Side-chain changes in a minibinder against a Vibrio YopE regulator

The target is the YopE regulator from Vibrio, possibly a single domain of it: MNQQYVKAVEMLCLELGLEVPKDINEITSIKVGEQECHITEHPAGRLLMFSSLSEITQENAQIFLEVSMFSQEEKKPMVGLDPESNHAILWNQQPLVQAERHTLYQQLELLSQYYDQIQSKLALSRPENSDVQDIKPGNFNPNLFLV

The starting binder is: NNFLDLDEEYAPALKALLEEGKLDDAAVEAFVEEARPTLDGARAAVEASGGGEDPQRLHRLALFFWRRSAYRLQRHGAPEEAVEPLFRLVEESQ

In silico complex, binder last:
Amino acid sequence: MNQQYVKAVEMLCLELGLEVPKDINEITSIKVGEQECHITEHPAGRLLMFSSLSEITQENAQIFLEVSMFSQEEKKPMVGLDPESNHAILWNQQPLVQAERHTLYQQLELLSQYYDQIQSKLALSRPENSDVQDIKPGNFNPNLFLV
Amino acid sequence: NNFLDLDEEYAPALKALLEEGKLDDAAVEAFVEEARPTLDGARAAVEASGGGEDPQRLHRLALFFWRRSAYRLQRHGAPEEAVEPLFRLVEESQ
């Protein structure tokens, strides 16, 4: 196991005031409130943090795409899709060679801030159960021909 | 795999409030009133230490947890008027 990765996990635990695990495994998970933050080395030489957001749907897919716009914000998280679970995954990463206590904390803080903002947007958009009503005169419903 | 819990022990009132599911103005306001003395105390500890690393770390963690508390209340339908002061306070404390 990469010693730079082991050291990075130890530094993050110290920064958060968590007891450093006796043995650092390939994945370290930190629960922060309702969010599970998963930490691993991927690809080699990079520290990846990620959290599952929700199952992707037609209604919420635009929210996830908008999050992944390019930005000058360092370590800004992005959203990917895990095709096996059909879950949207929020993630960010940094090079292990540059990892320090403050950069590791910053990475986690940004992941958590984006997680909170996205979950708030999802909550506001979800309570709608749009029932499609009958076609009115003058209003063509194109869904009648879509399959 | 290692599993660690960075639980918000200093916010047991938040946990109880969210589990109860009753987020009226009075309940949320009572919870939010705890934030100012906590953040002011953490900032005062930084000043008393002359910018010591441990007080600065604890102040950052307090900001982190109170900001997350504001989002959790908002997400669970707390009144905007009751939560807005918490967001403002966190910004002022940075």
């Amino acid at each position: 196991m990469n010693q730079q990765y082991v050291k990075a996990v130890e530094m993050l635990c110290l920064e958060l005031g968590l007891e450093v695990p006796k043995d650092i495994n390939e994945i370290t998970s930190i629960k922060v409130g309702e969010q599970e933050c998963h930490i691993t080395e991927h690809p080699a030489g990079r520290l990846l943090m990620f959290s599952s957001l929700s199952e992707i749907t037609q209604e919420n897919a635009q929210i996830f795409l908008e999050v992944s716009m390019f930005s000058q914000e360092e370590k800004k998280p992005m959203v990917g899709l895990d095709p096996e679970s059909n879950h949207a995954i929020l993630w960010n990463q940094q090079p292990l060679v540059q990892a320090e206590r403050h950069t590791l904390y910053q990475q986690l803080e940004l992941l958590s801030q984006y997680y909170d903002q996205i979950q708030s947007k999802l909550a506001l958009s979800r309570p709608e159960n749009s029932d499609v009503q009958d076609i009115k005169p003058g209003n063509f419903n194109p869904n009648l021909f879509l399959v | 795999n290692n599993f660690l819990d960075l639980d918000e022990e200093y916010a047991p009132a938040l946990k109880a409030l969210l589990e109860e599911g009753k987020l009226d103005d009075a309940a949320v306001e009572a919870f939010v009133e705890e934030a100012r003395p906590t953040l002011d105390g953490a900032r005062a500890a930084v000043e008393a230490s002359g910018g010591g690393e441990d007080p600065q770390r604890l102040h950052r963690l307090a900001l982190f947890f109170w900001r997350r508390s504001a989002y959790r209340l908002q997400r669970h339908g707390a009144p905007e008027e009751a939560v807005e002061p918490l967001f403002r306070l966190v910004e002022e404390s940075q």

All structures and binding effects here come from computation, not from measurement.

The Y71F/R72N/R75Y variant is predicted to reduce binding sharply relative to the starting design, our baseline. In the binder's third helix, Y71 rests against target D116 and Q117, R72 forms a salt bridge with target E34, and R75 pairs with both E34 and D116. The variant has no reliable docked model. Removing two positive charges from this acidic patch is a plausible cause, though the changes cannot be judged separately.

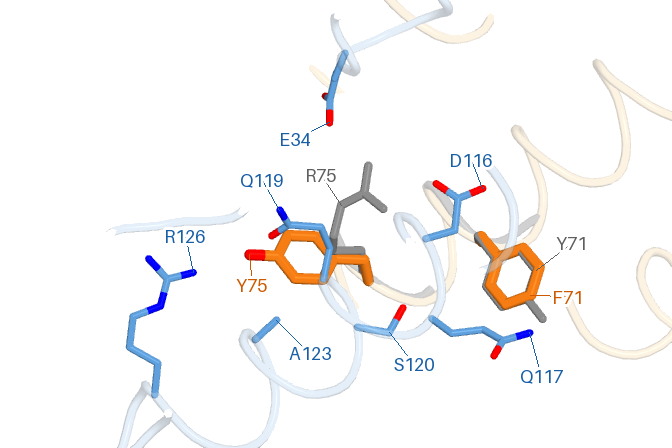
R75Y and Y71F near target E34, D116 and Q117, with old side chains gray, new ones orange and target residues blue. Each close-up shows one of several predicted models, with close polar atoms joined by dashes; the description keeps to bonds found in a majority of the models.

The binder bearing L4N/R57F/F65Y is expected to engage the target far less tightly than the baseline, and its placement is uncertain. Binder L4, in the N-terminal loop, lies against target L18, P21 and I30, a greasy surface ill suited to asparagine. In the third helix, R57 touches target E15, while F65 has no stable partner.

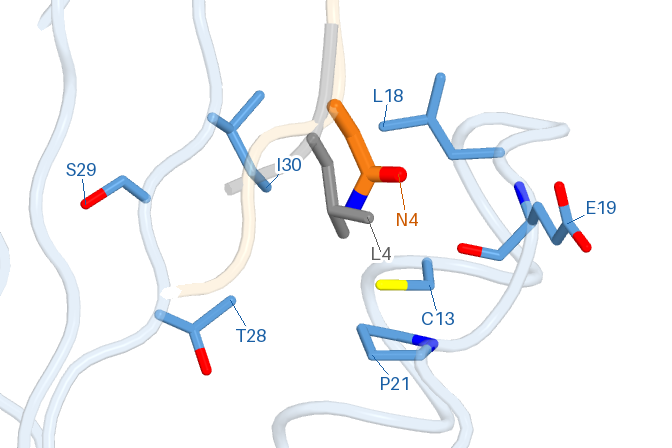
L4N beside target L18, P21 and I30.

For N2D/D5N/R75K, the predicted interface is much worse than the baseline's, with no dependable binding mode. Binder N2 hydrogen-bonds to the backbone of target D23 and N25, and binder D5 lies against target K31. Lysine keeps the charge of binder R75 but lacks its broad guanidinium group, so it may bridge target E34 and D116 less well.

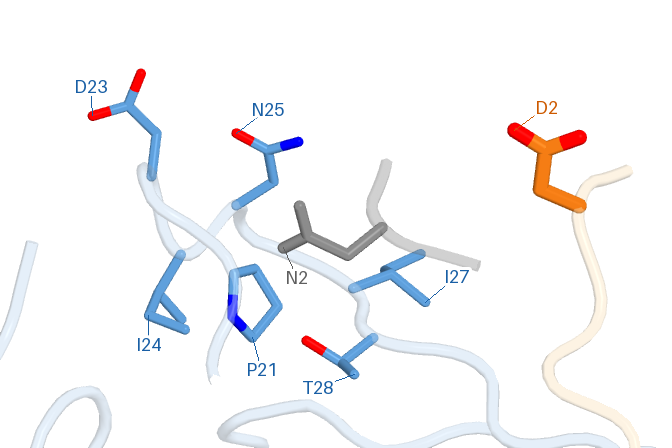
N2D beside target P21, D23 and N25.

D5W alone is predicted to weaken binding greatly. Tryptophan still touches target K31, but binder N2 loses its hold on target N25, and binder R68 no longer packs against target S112. A small acidic residue probably suits the neighboring lysine better than a bulky ring does.

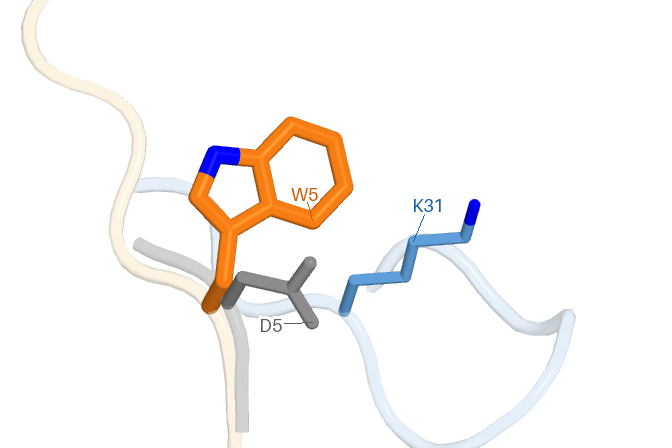
D5W next to target K31.

With N1Y/L4P/R72K, the binder is expected to hold the target much more loosely, and it cannot be docked with confidence. Binder N1 only grazes the target, whereas the L4 backbone hydrogen-bonds with target S29 and K31. Proline has no amide hydrogen to donate and could disrupt this strand-like pairing. R72K also alters the binder's salt bridge to target E34.

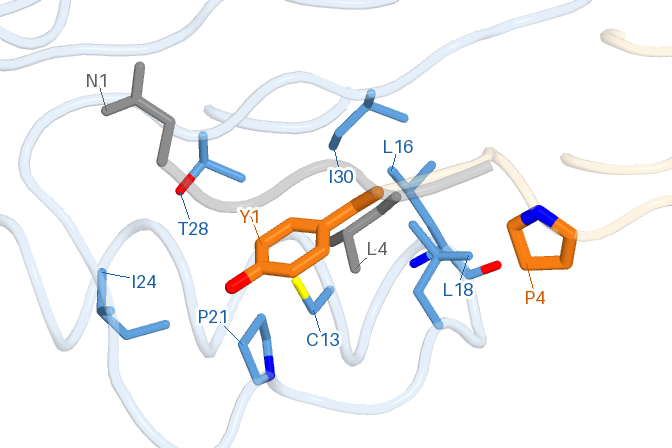
N1Y and L4P, with target L18, P21 and I30.

E8Q gives a modelled interface that is worse than the baseline's. Neither side chain at this site in the binder's first helix makes lasting contact with the target. Elsewhere, binder N2 loses contacts, F3 reaches target H38, and D7 gains a hydrogen bond to the backbone of target G33. These mixed shifts offer no clear explanation.

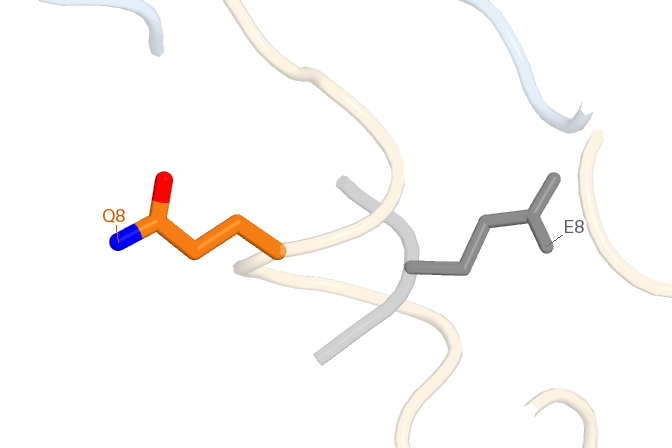
The E8Q site on the binder.

F64I is predicted to cut binding severely, leaving no trustworthy model of the complex. From the third helix, binder F64 spreads across target V32, E109 and S112. Isoleucine is also hydrophobic, so the result suggests that the ring's reach and flat shape matter here.

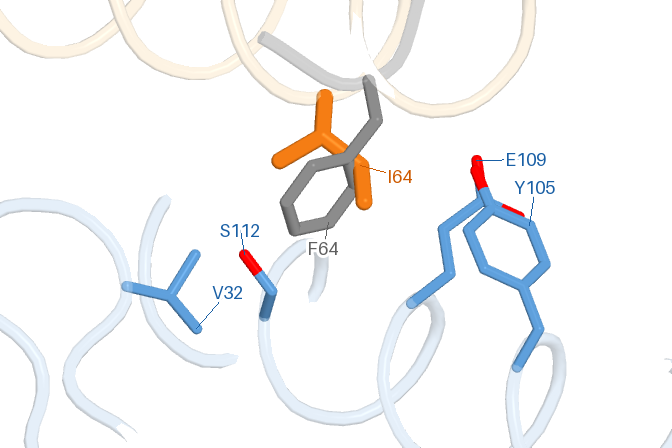
F64I among target V32, Y105, E109 and S112.

The binder carrying L61I is computed to bind less tightly than the baseline. Binder L61, in the same helix, sits against target L16, while isoleucine loses that contact and only brushes target E15 and Y105. Moving the branch closer to the backbone seems to spoil the fit.

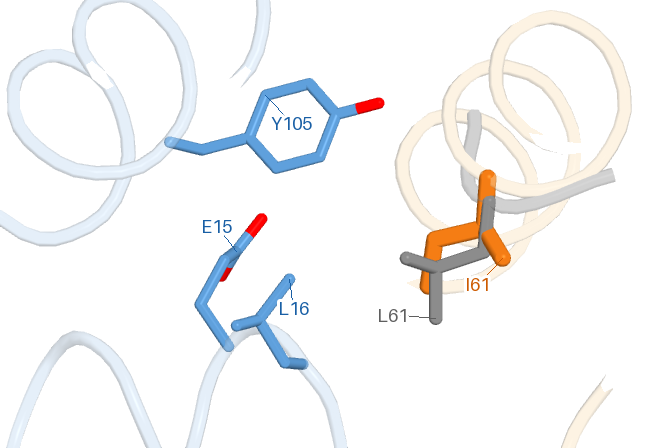
L61I near target E15, L16 and Y105.

For L4E/R68L/H76R, the predicted interface is far poorer, and no convincing arrangement emerges. L4E brings a charge to the target's hydrophobic L18 and I30. R68L removes the binder groups that pair with target D116 and hydrogen-bond to V32, Q35 and S112. H76R replaces a binder side chain resting on target E34. Any of these could contribute.

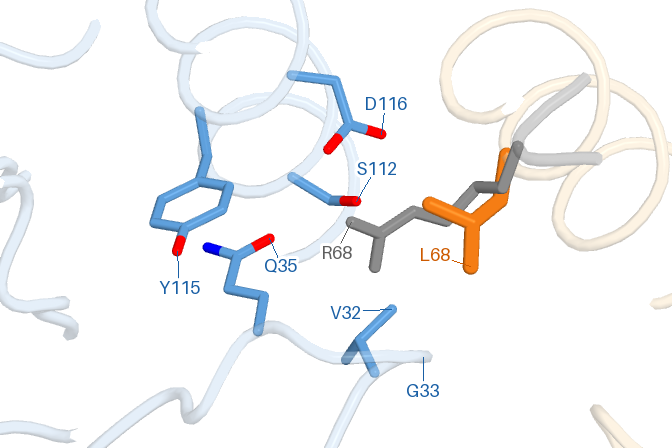
R68L with target V32, Q35, S112 and D116.

L4I/L6F/L61R is predicted to lower binding steeply, with no settled position on the target. Binder L6 nestles against target L16, L18 and V32, adjoining the surfaces covered by binder L4 and L61. Reshaping two leucines and replacing the third with a charged residue probably disturbs this shared hydrophobic patch.

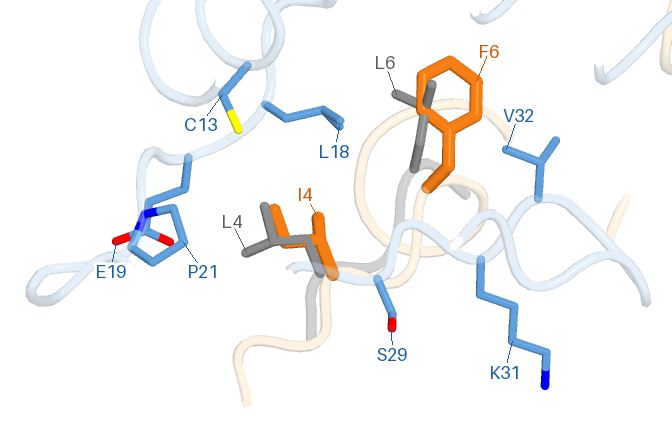
L4I and L6F near target L18, P21 and V32.

The binder with D25P is expected to engage the target far more tightly, and it becomes the baseline. Position 25, in the binder's second helix, has no stable target contact before or after. Binder D7 gains a hydrogen bond to the backbone of target G33, while binder R68 loses those to V32, Q35 and S112. The D7 bond also appeared with E8Q and L61I, so it cannot explain the gain alone. Proline often suits the start of a helix and may steady the fold.

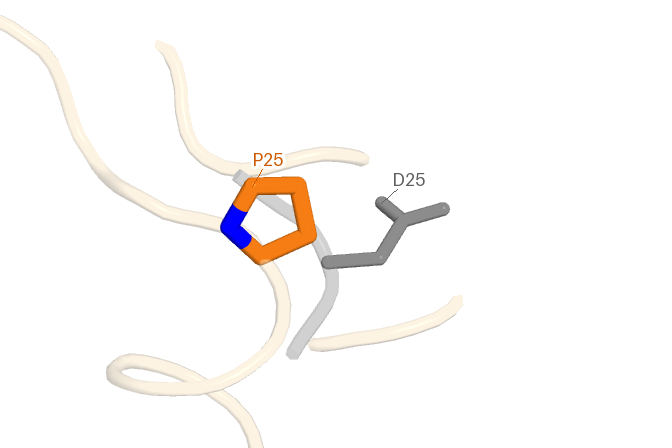
The D25P site on the binder.

On this D25P background, A11G/G21K/D40A yields a much worse predicted interface and no reliable complex. None of these binder positions holds a contact with the target, so the cause may lie in the fold. Glycine at 11 could loosen the first helix, and lysine at 21 could strain a loop.

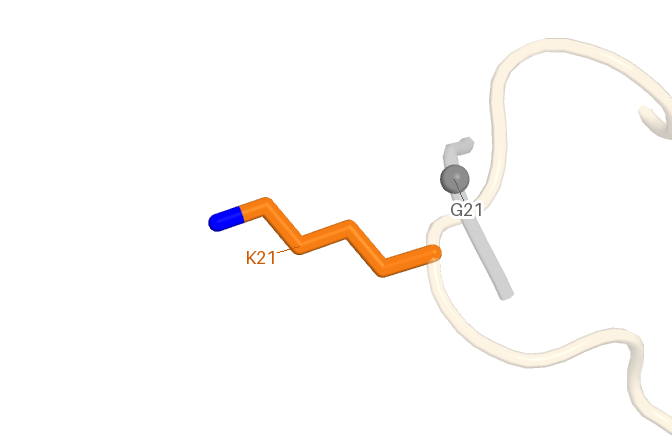
The G21K site on the binder.

L6Q/F64N/R68Y is predicted to reduce binding heavily, and its docking is uncertain. In the baseline, all three binder residues touch target V32, and F64 also covers Y105, E109 and S112. Two polar amides in place of leucine and phenylalanine would likely leave this surface poorly packed.

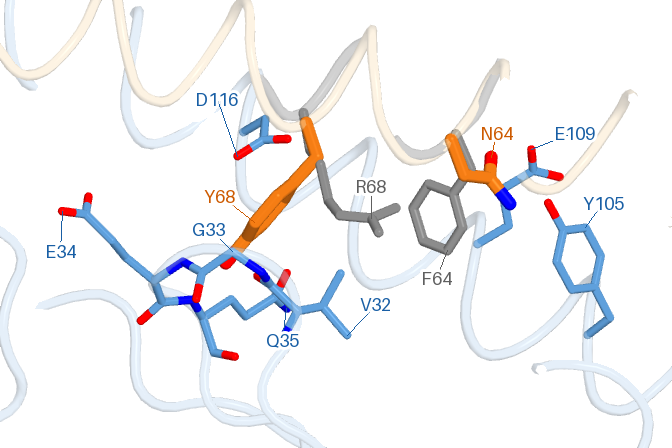
F64N and R68Y around target V32, Y105, E109 and D116.

The binder bearing P55A is modelled as binding far less tightly than the baseline. Neither residue, near the start of the third helix, keeps contact with the target. Binder R68 regains hydrogen bonds to target V32 and Q35, but binder D7 and R57 lose theirs to the backbone of G33 and E15, and binder F64 leaves target Y105. The proline may help position this helix.

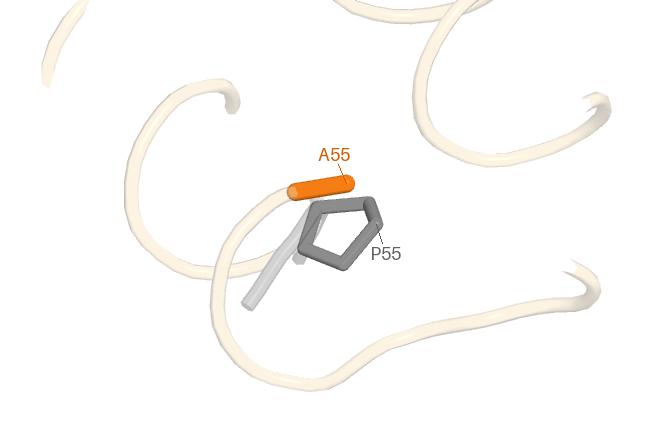
The P55A site on the binder.

For N2P/Y10R/L58Q, the predicted interface is better than the baseline's, and all three changes are carried forward. Binder P2 gives up the contacts N2 made from target P21 to S29. Binder Y10 only skimmed target L16, and neither R10 nor Q58 has a steady partner. Binder F3 and Y71 gain packing on target H38 and Q117, while binder D5 and R72 lose it on K31 and G33. No single change can be credited, but the N2 contacts appear dispensable in this setting.

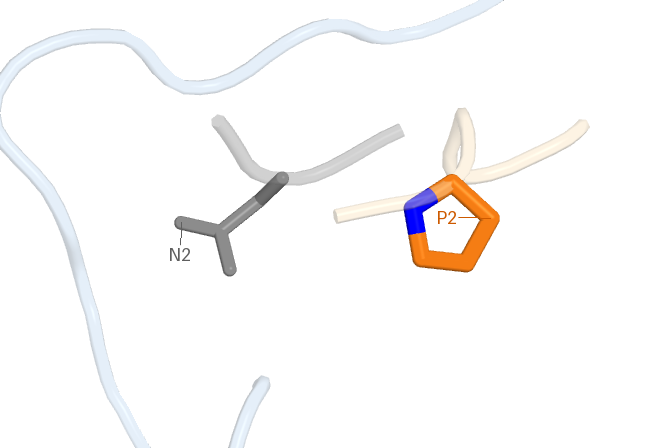
The N2P site on the binder.

L4T/D7A/R67M is predicted to weaken binding greatly against this new baseline, with no credible docked structure. Threonine offers less hydrophobic surface than binder L4 to target L18, P21 and I30. Alanine cannot make the side-chain hydrogen bond from binder D7 to target G33, and methionine removes the charge of binder R67, which lies against target Q113. Their separate effects are unknown.

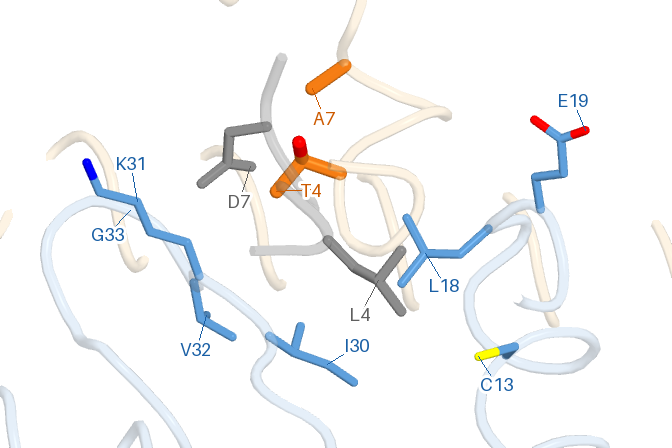
L4T and D7A with target L18, I30 and G33.

The best design overall is N2P/Y10R/D25P/L58Q, predicted to bind far better than the start and with a confidently modelled interface: NPFLDLDEERAPALKALLEEGKLDPAAVEAFVEEARPTLDGARAAVEASGGGEDPQRQHRLALFFWRRSAYRLQRHGAPEEAVEPLFRLVEESQ

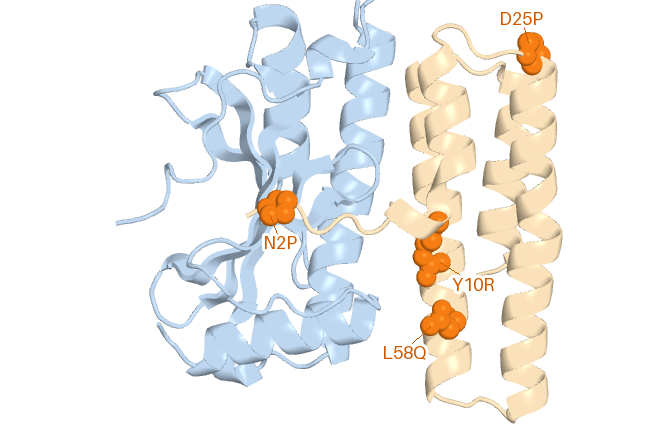
The final complex, with the target pale blue, the binder pale orange and the changed side chains as orange spheres.

The predictions favor a binder whose N-terminal loop pairs with the backbone of target S29 and K31, with F3 lying across that strand and leucines at 4 and 6 covering target L16, L18, P21, I30 and V32. In the third helix, they favor leucine at 61 against target L16 and phenylalanine at 64 against V32 and Y105. Isoleucine fares worse at both, as does tryptophan in place of binder D5. Every variant altering binder L4 or L6 also fares poorly, though always alongside other changes.

Around this core, the favored design meets target acids with arginines: binder R60 pairs with E15, R72 with E34, and R75 with E34 and D116. Binder D7, Q74 and H76 add hydrogen bonds to target G33, S120 and E34. Away from the interface, the predictions favor prolines at binder positions 25 and 55. They argue for keeping the core's exact shapes, avoiding polar replacements within it, preserving the positive charges facing the target's acids, and looking for gains in the supporting scaffold.